Mutations in a minibinder against a DUF5615 family PIN-like protein

The target was a DUF5615 family PIN-like protein from Cyanophyceae.

Target sequence: MSLRLLIDEDSQAKRLVELLRDAGHDVITAREADLMAKPDSLVLDYARQSGRLVLTKNSNDFNILHRADPNHPGILVVY

Starting binder sequence: QEEEEEEVRGPRGIAFFLNRIKSVEEARLILDVFEIIAAYLLLEGDEREIGVAFMIYDGDGSYYIELRRRVRSLEEFEEVMEEIYDELVERLQ

Here is the predicted structure of the unmutated complex.
Amino acid sequence: MSLRLLIDEDSQAKRLVELLRDAGHDVITAREADLMAKPDSLVLDYARQSGRLVLTKNSNDFNILHRADPNHPGILVVY
Amino acid sequence: QEEEEEEVRGPRGIAFFLNRIKSVEEARLILDVFEIIAAYLLLEGDEREIGVAFMIYDGDGSYYIELRRRVRSLEEFEEVMEEIYDELVERLQ
């Protein structure tokens, strides 16, 4: 069983993506999903529609989005 | 610039914002990802110590779980993960 992840633009380190995929997780990056330079609201909306948790460095913006609509699979922050 | 010199005031770290974890199986998967990120920071980033912050809001918005630890190795991180896992399992009940 695996987790489904969407890696936000600021967190798309190739090594991190490689490590997550090697562990068997289903990873899509913002680049692969054509979300580069998109607002964080659209990134989270994609995550909602695809059933993915967002991995991001931007806790403030995603916390605001979470409080506005908490119906999403989850947000992980690395800083 | 103070932000680039946060080494004095704050190490790199992992913070976890979740609404509510729905099952023990989901909890295990999320903590597995946490461990991968911690290994990435400690091994690739050559960080000697990282912060771990674990914050869960209840679905009602009335709870705020906060756990903060500093770990210097994957072994110490795994001990923190066990602590977090036990707390998550209890709340799923």

All structures and outcomes here were computed from models of the binding interface, and none was measured.

Variant 1. R12Y+F16L changed the binder's loop residue Arg12, which lay against target Tyr79 and hydrogen-bonded to its backbone, and first-strand Phe16, which rested on target Leu76. Following these mutations, predicted binding was about as strong as before. Leu16 kept the Leu76 contact. Tyr12 lost the hydrogen bond and only grazed Tyr79, but it also removed a positive charge near target Lys57, which may have offset the loss.

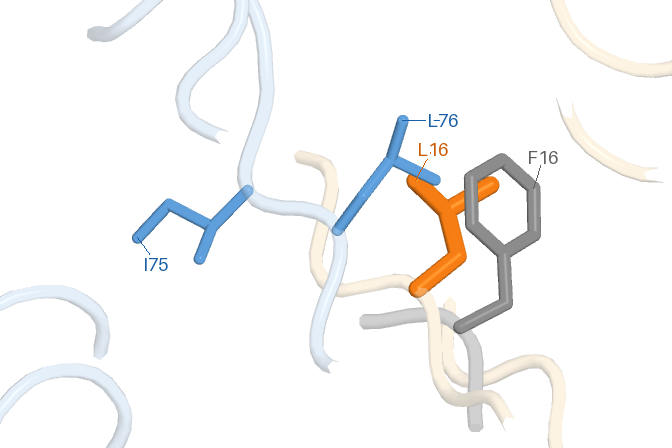
F16L beside target Ile75 and Leu76, with the old side chain gray, the new one orange and target residues blue. Here and below, any dashes link polar atoms that lie close in one sampled model; the text goes by what most predictions agree on, which may be fewer bonds.

Variant 2. L18F+Y57F replaced the binder's first-strand Leu18, which skimmed target Pro73 and Gly74, and loop residue Tyr57, which leaned on target His66. Binding-wise, the variant was essentially unchanged in the model. Phe18 reached target Leu53 and Gly74, and Phe57 stayed on His66, suggesting that the tyrosine hydroxyl mattered little at this stage.

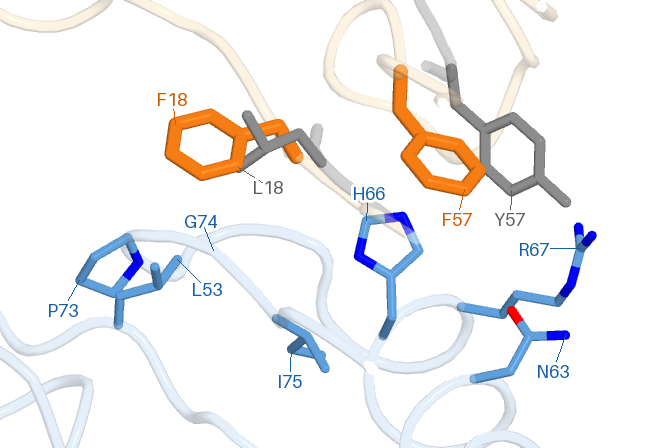
L18F+Y57F with target Leu53, Asn63, His66, Arg67 and Pro73 to Ile75.

Variant 3. I30V shortened a side chain in the binder's first helix that touched target Leu3. With I30V in place, predicted binding stayed level. Valine still reached Leu3, so the extra carbon of isoleucine seemed dispensable.

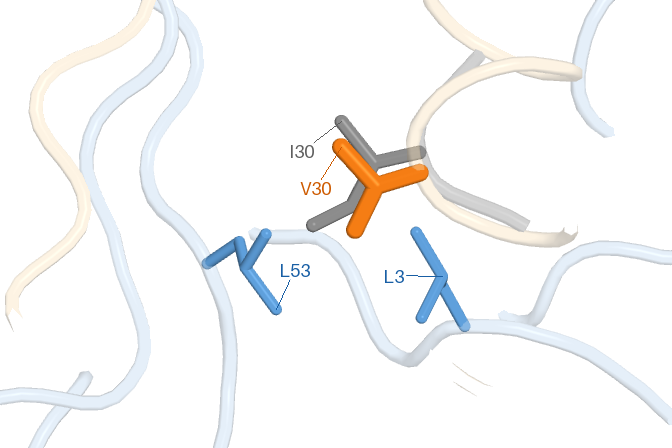
I30V with target Leu3 and Leu53.

Variant 4. F16P put proline into the binder's first strand, where Phe16 met target Leu76. Relative to the starting design, still the best so far, it gave a roughly equivalent predicted binder. Pro16 only brushed target Ile75 and Leu76. Proline lacks a backbone NH, but the strand paired with the target through residues 13, 15 and 17, which may explain the tolerance.

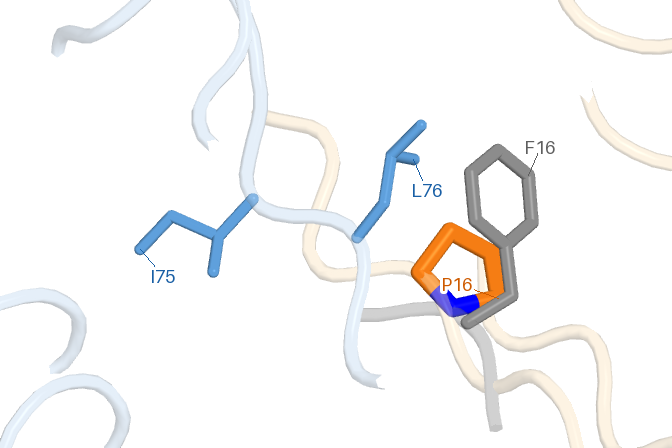
F16P with target Ile75 and Leu76.

Variant 5. I14V+L18I altered two lightly engaged positions on the binder strand: Ile14 near target Val77 and Tyr79, and Leu18 near target Pro73 and Gly74. In this model, the pair appeared to leave binding no better or worse. Val14 remained peripheral, while Ile18 settled against Pro73 and Gly74. Exchanging one hydrophobic side chain for another apparently offered little here.

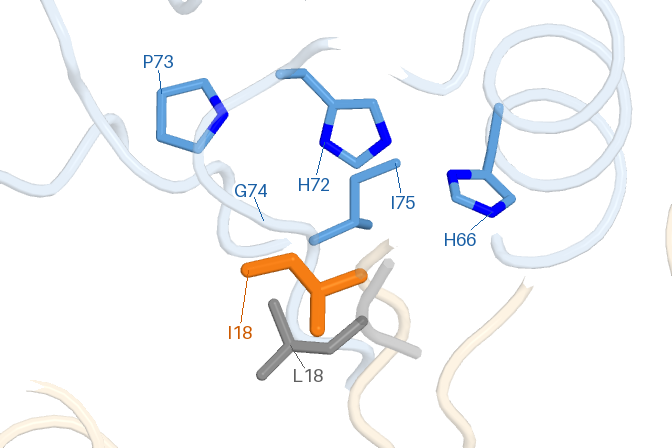
L18I with target His66 and His72 to Ile75.

Variant 6. A15L+V33L enlarged binder Ala15, which touched target Tyr79 and paired with the Val77 backbone, and first-helix Val33, which contacted target Leu3, Leu5 and His25. By prediction, the variant probably bound about as strongly. Leu15 preserved the old contacts, and Leu33 traded His25 for Leu76. Binder Asp32 lost its hydrogen bond to His25 and binder Ile36 left target Leu19 and Leu20, so gains and losses may have cancelled.

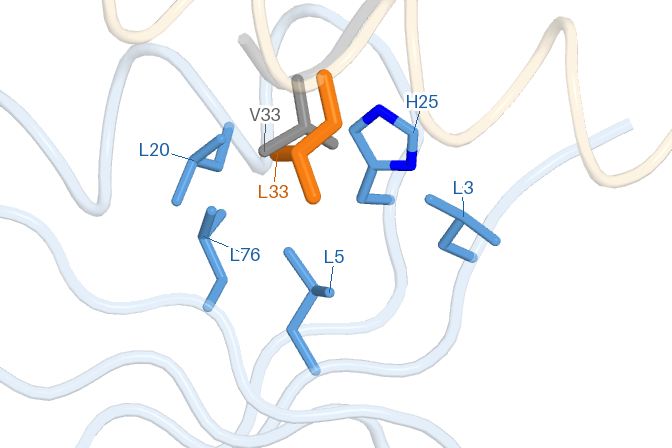
V33L with target Leu3, Leu5, Leu20, His25 and Leu76.

Variant 7. L18Q placed an amide where binder Leu18 had only skimmed the target loop at Pro73 and Gly74. Following L18Q, the binder was predicted to bind more strongly, and this became the best design so far. Gln18 lay against both residues and hydrogen-bonded to the Pro73 backbone. An exposed loop backbone offers polar partners that leucine, phenylalanine and isoleucine side chains cannot use, which likely explained the gain.

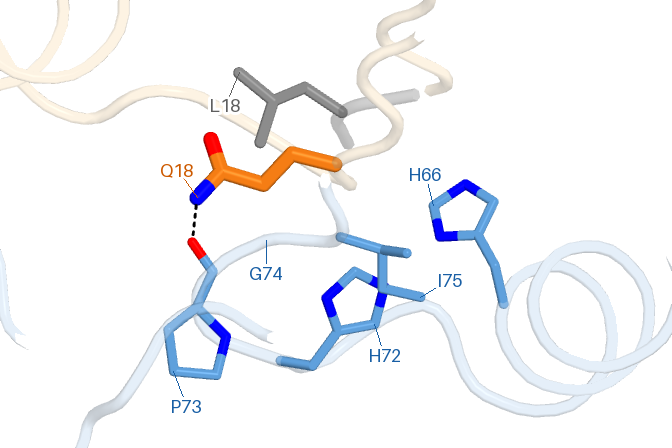
L18Q with target His66 and His72 to Ile75.

Variant 8. L29A trimmed a residue of the binder's first helix that covered target Met1, Ser2 and Leu3. Predicted binding was about unchanged from the L18Q design, and the mutation was not kept. Ala29 still touched Met1 and Leu3. Binder Glu26, Ile30 and Asp32 picked up contacts with target Met1, Leu3 and His25, respectively, perhaps compensating for the smaller side chain.

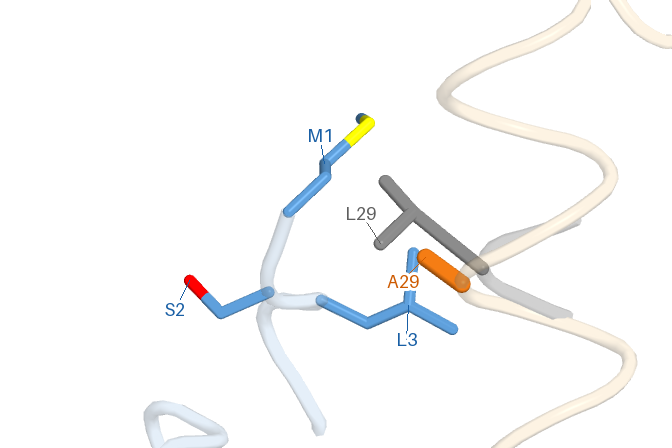
L29A with target Met1, Ser2 and Leu3.

Variant 9. N19V changed the loop residue just after the binder's first strand, where Asn19 touched target Pro70. With N19V in place, predicted binding fell. Val19 lay against target Gly74 instead, and the binder moved: residues 16 and 18 now paired with the backbone of target Val77 and Ile75, and binder Arg12 lost its hydrogen bond to Tyr79. Strand-favoring valine may have encouraged a less suitable alignment of the strands.

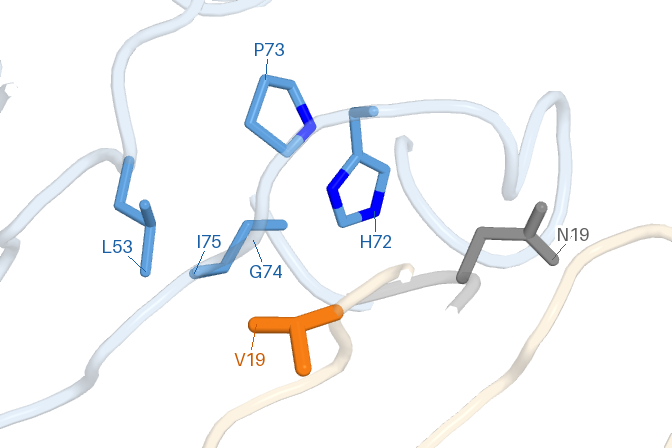
N19V with target Leu53 and His72 to Ile75, the old binder overlaid on the new pose.

Variant 10. F16V+Q18T replaced binder Phe16, now spanning target Gly74 to Leu76, and Gln18, which hydrogen-bonded to target Pro73. Relative to the best design so far, the pair made a poorer predicted binder. Val16 kept only Leu76, and Thr18 made faint contacts without the hydrogen bond. Threonine was plausibly too short to reach, although the two mutations were not separated.

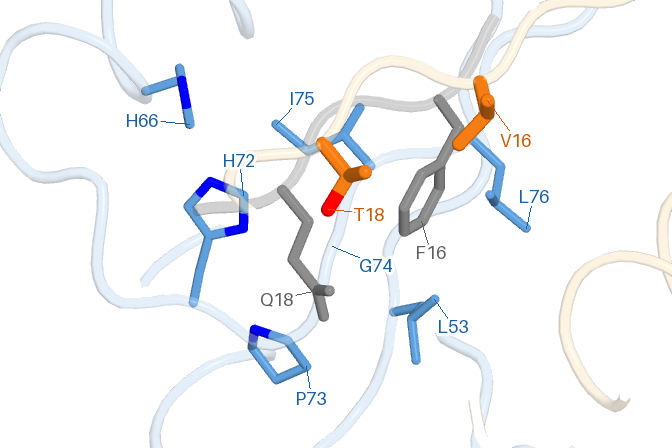
F16V+Q18T with target Leu53, His66 and His72 to Leu76.

Variant 11. R12I substituted a branched hydrophobic side chain for binder Arg12, which touched target Tyr79 and bonded to its backbone. In this model, R12I appeared to leave the binder worse at binding. Ile12 hardly reached target Val78 or Tyr79, and binder Glu44 lost its salt bridge to target Arg15. Arginine may have helped anchor this end of the interface.

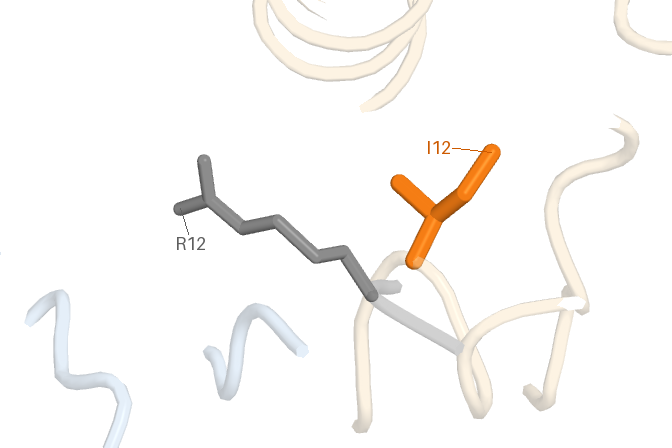
R12I, with the old binder overlaid on the new pose and no target residue near enough to draw.

Variant 12. R12M put a long, uncharged side chain in place of the same binder arginine beside target Tyr79. The variant probably bound less strongly, according to the model. Met12 kept the Tyr79 contact but not the hydrogen bond, suggesting that length alone was insufficient. Tyrosine had been tolerated without that bond, though with a second mutation and in an earlier design.

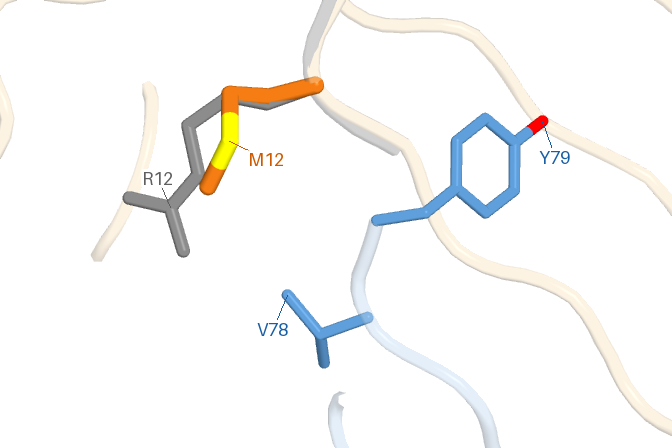
R12M with target Val78 and Tyr79.

Variant 13. L29A+F34M changed two residues of the binder's first helix: Leu29, over target Met1 to Leu3, and Phe34, against target Leu76. Following these mutations, the binder was predicted to bind more strongly, and both were carried forward with L18Q. Ala29 touched Met1 and Leu3, and Met34 stayed on Leu76. Since L29A alone had been neutral, the gain likely came from F34M or the combination. Flexible methionine may have fitted better, but the contacts did not show why.

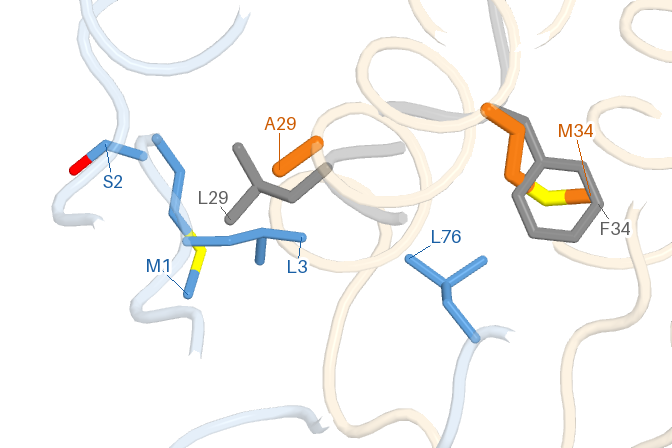
L29A+F34M with target Met1, Ser2, Leu3 and Leu76.

Variant 14. L41N+Y57L replaced binder Leu41, a first-helix residue against target Val78, and Tyr57, beside target His66. Binding-wise, the variant was predicted to be impaired. Leu57 still met His66, but Asn41 scarcely touched Val78. Binder Ile37 also left Val78, and binder Arg12 lost its hydrogen bond. A polar amide probably suited this hydrophobic patch poorly, though losing the ring at 57 could have contributed.

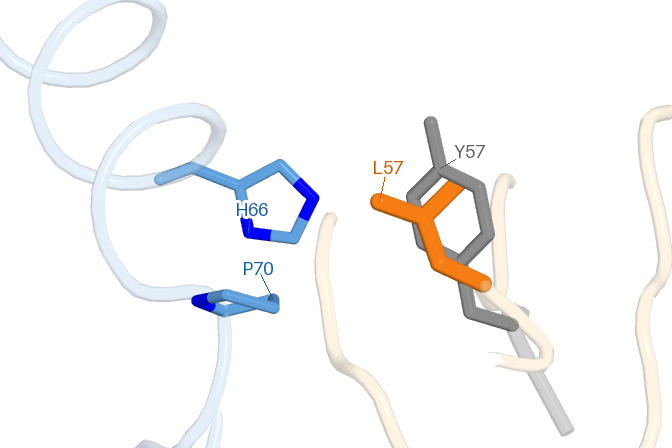
Y57L with target His66 and Pro70.

Variant 15. A15L, this time alone, enlarged the binder residue whose backbone paired with target Val77. With A15L in place, predicted binding stayed about level, and alanine was retained. Leu15 kept the pairing and added side-chain contact with Val77, suggesting that the backbone did most of the work here.

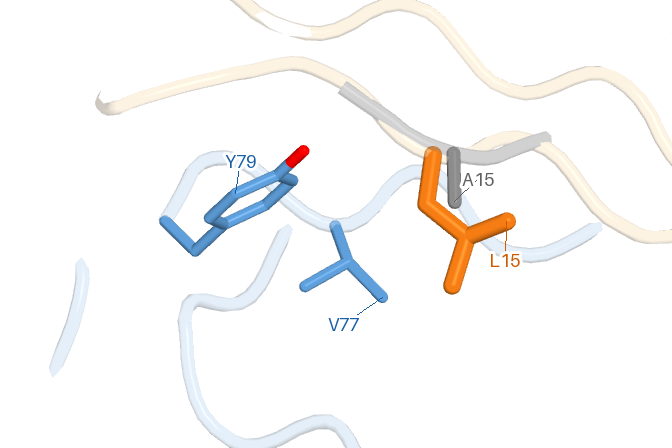
A15L with target Val77 and Tyr79.

Variant 16. E44K+Y57M reversed the charge of binder Glu44, the first-helix salt-bridge partner of target Arg15, and replaced binder Tyr57 at target His66. Relative to the best design so far, the pair gave a poorer predicted binder. Lys44 found no lasting contact, as might be expected of a positive charge facing arginine, and Met57 only grazed target Arg67. Either loss could have been responsible.

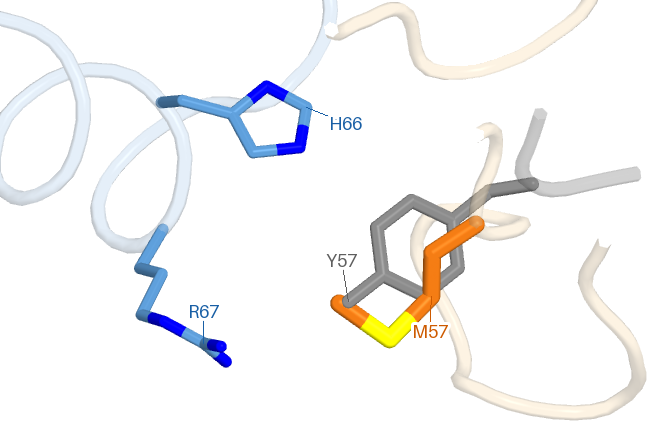
Y57M with target His66 and Arg67.

Variant 17. I14T introduced a hydroxyl on the binder strand, where Ile14 made only glancing contact with target Leu76, Val77 and Tyr79. In this model, I14T appeared to leave the binder better at binding, and it joined the best design so far. Thr14 hydrogen-bonded to the Val77 backbone, while binder Ala15 gained contact with Val77 and binder Phe17 with target Phe62 and Asn63. The new bond, unavailable to isoleucine or valine, probably seated the strand more closely.

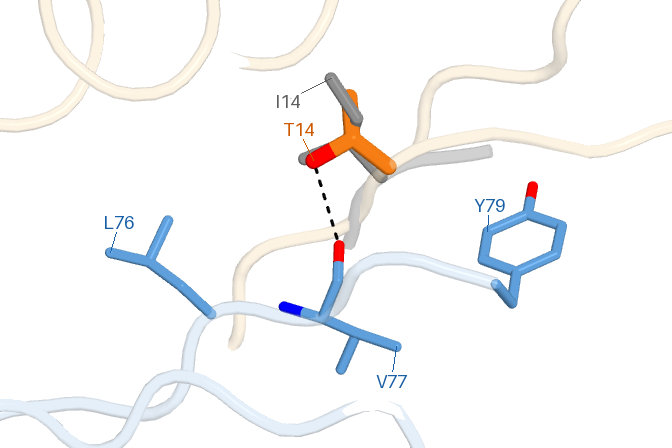
I14T with target Leu76, Val77 and Tyr79.

Variant 18. G13D added a charged side chain to binder Gly13, whose backbone paired with target Tyr79. The variant was predicted to bind far less strongly. Asp13 pressed against target Val78, the binder was displaced, and the hydrogen bonds from its residues 12, 13 and 14 were lost. There was probably little room for a side chain, particularly a carboxylate beside a hydrophobic valine.

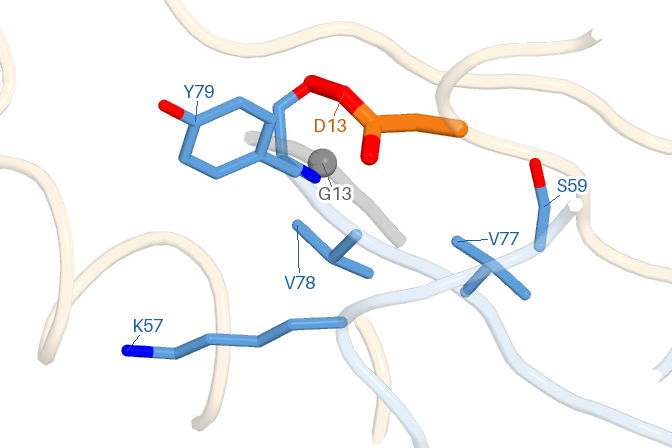
G13D with target Lys57, Ser59 and Val77 to Tyr79, the old binder overlaid on the new pose.

Variant 19. Q18N+V33F shortened binder Gln18, now hydrogen-bonded to the backbone of target His72 and Pro73, and enlarged binder Val33, which touched target Leu3, Leu20 and His25. Following these mutations, predicted binding was far weaker. Asn18 kept the bond to Pro73 but lost His72. Phe33 reached target Leu3, Leu5, Leu20, Leu53, Leu55 and Leu76, yet binder Ala15, Phe17 and Tyr57 lost interactions. The bulky ring may have wedged the interface apart, though the shorter amide could have shared the blame.

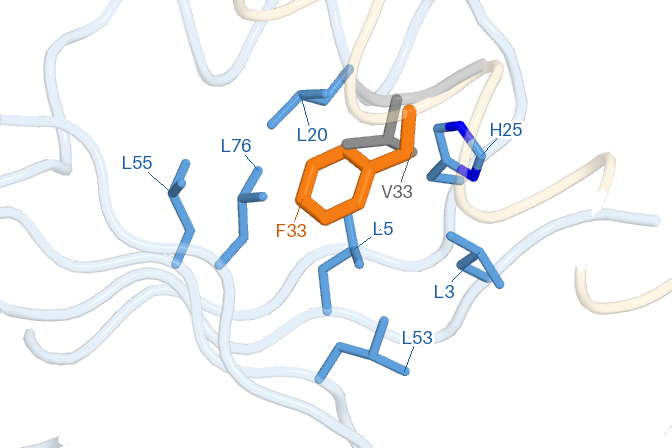
V33F with target Leu3, Leu5, Leu20, His25, Leu53, Leu55 and Leu76.

The best design overall was variant 17, carrying I14T+L18Q+L29A+F34M. Its predicted binding was far better than that of the starting design, and its interface was modelled with confidence.

Final binder sequence: QEEEEEEVRGPRGTAFFQNRIKSVEEARAILDVMEIIAAYLLLEGDEREIGVAFMIYDGDGSYYIELRRRVRSLEEFEEVMEEIYDELVERLQ

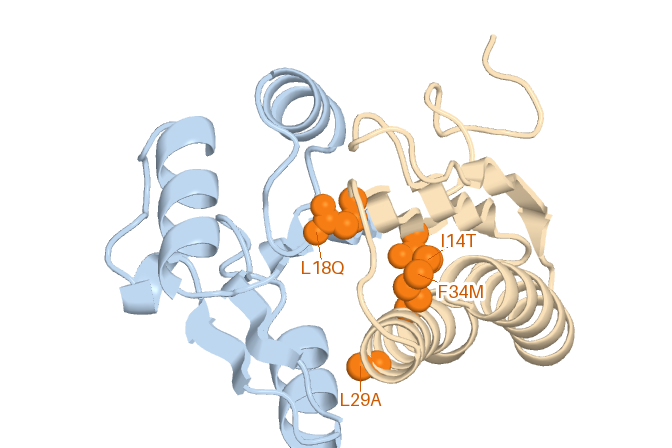
The final complex, with the target pale blue, the binder pale orange and the side chains that differ from the start as orange spheres.

For this target, the predictions favored a binder strand paired through the backbone of Gly13, Ala15 and Phe17 with target Tyr79, Val77 and Ile75. They also favored side chains able to hydrogen-bond to the target's backbone: Arg12 to Tyr79, Thr14 to Val77, and the long Gln18 to His72 and Pro73. Binder positions 15 and 16 accepted some variety.

On the binder helix, the predictions favored modest hydrophobic side chains, with Ala29 and Val33 near target Leu3 and Met34 on target Leu76. Binder Ile36, Ile37, Tyr40 and Leu41 covered the surface formed by target Leu16, Leu19, Leu20 and Val78. At the edges, binder Glu44 and Asp58 formed salt bridges with target Arg15 and Arg67, and an aromatic residue at binder position 57 seemed to suit target His66.

The modelled results argued most clearly against aspartate at binder position 13, followed by valine at 19 and isoleucine or methionine at 12. Evidence from paired mutations alone also cautioned against a shorter polar residue at 18, phenylalanine at 33, asparagine at 41, lysine at 44 and loss of the ring at 57.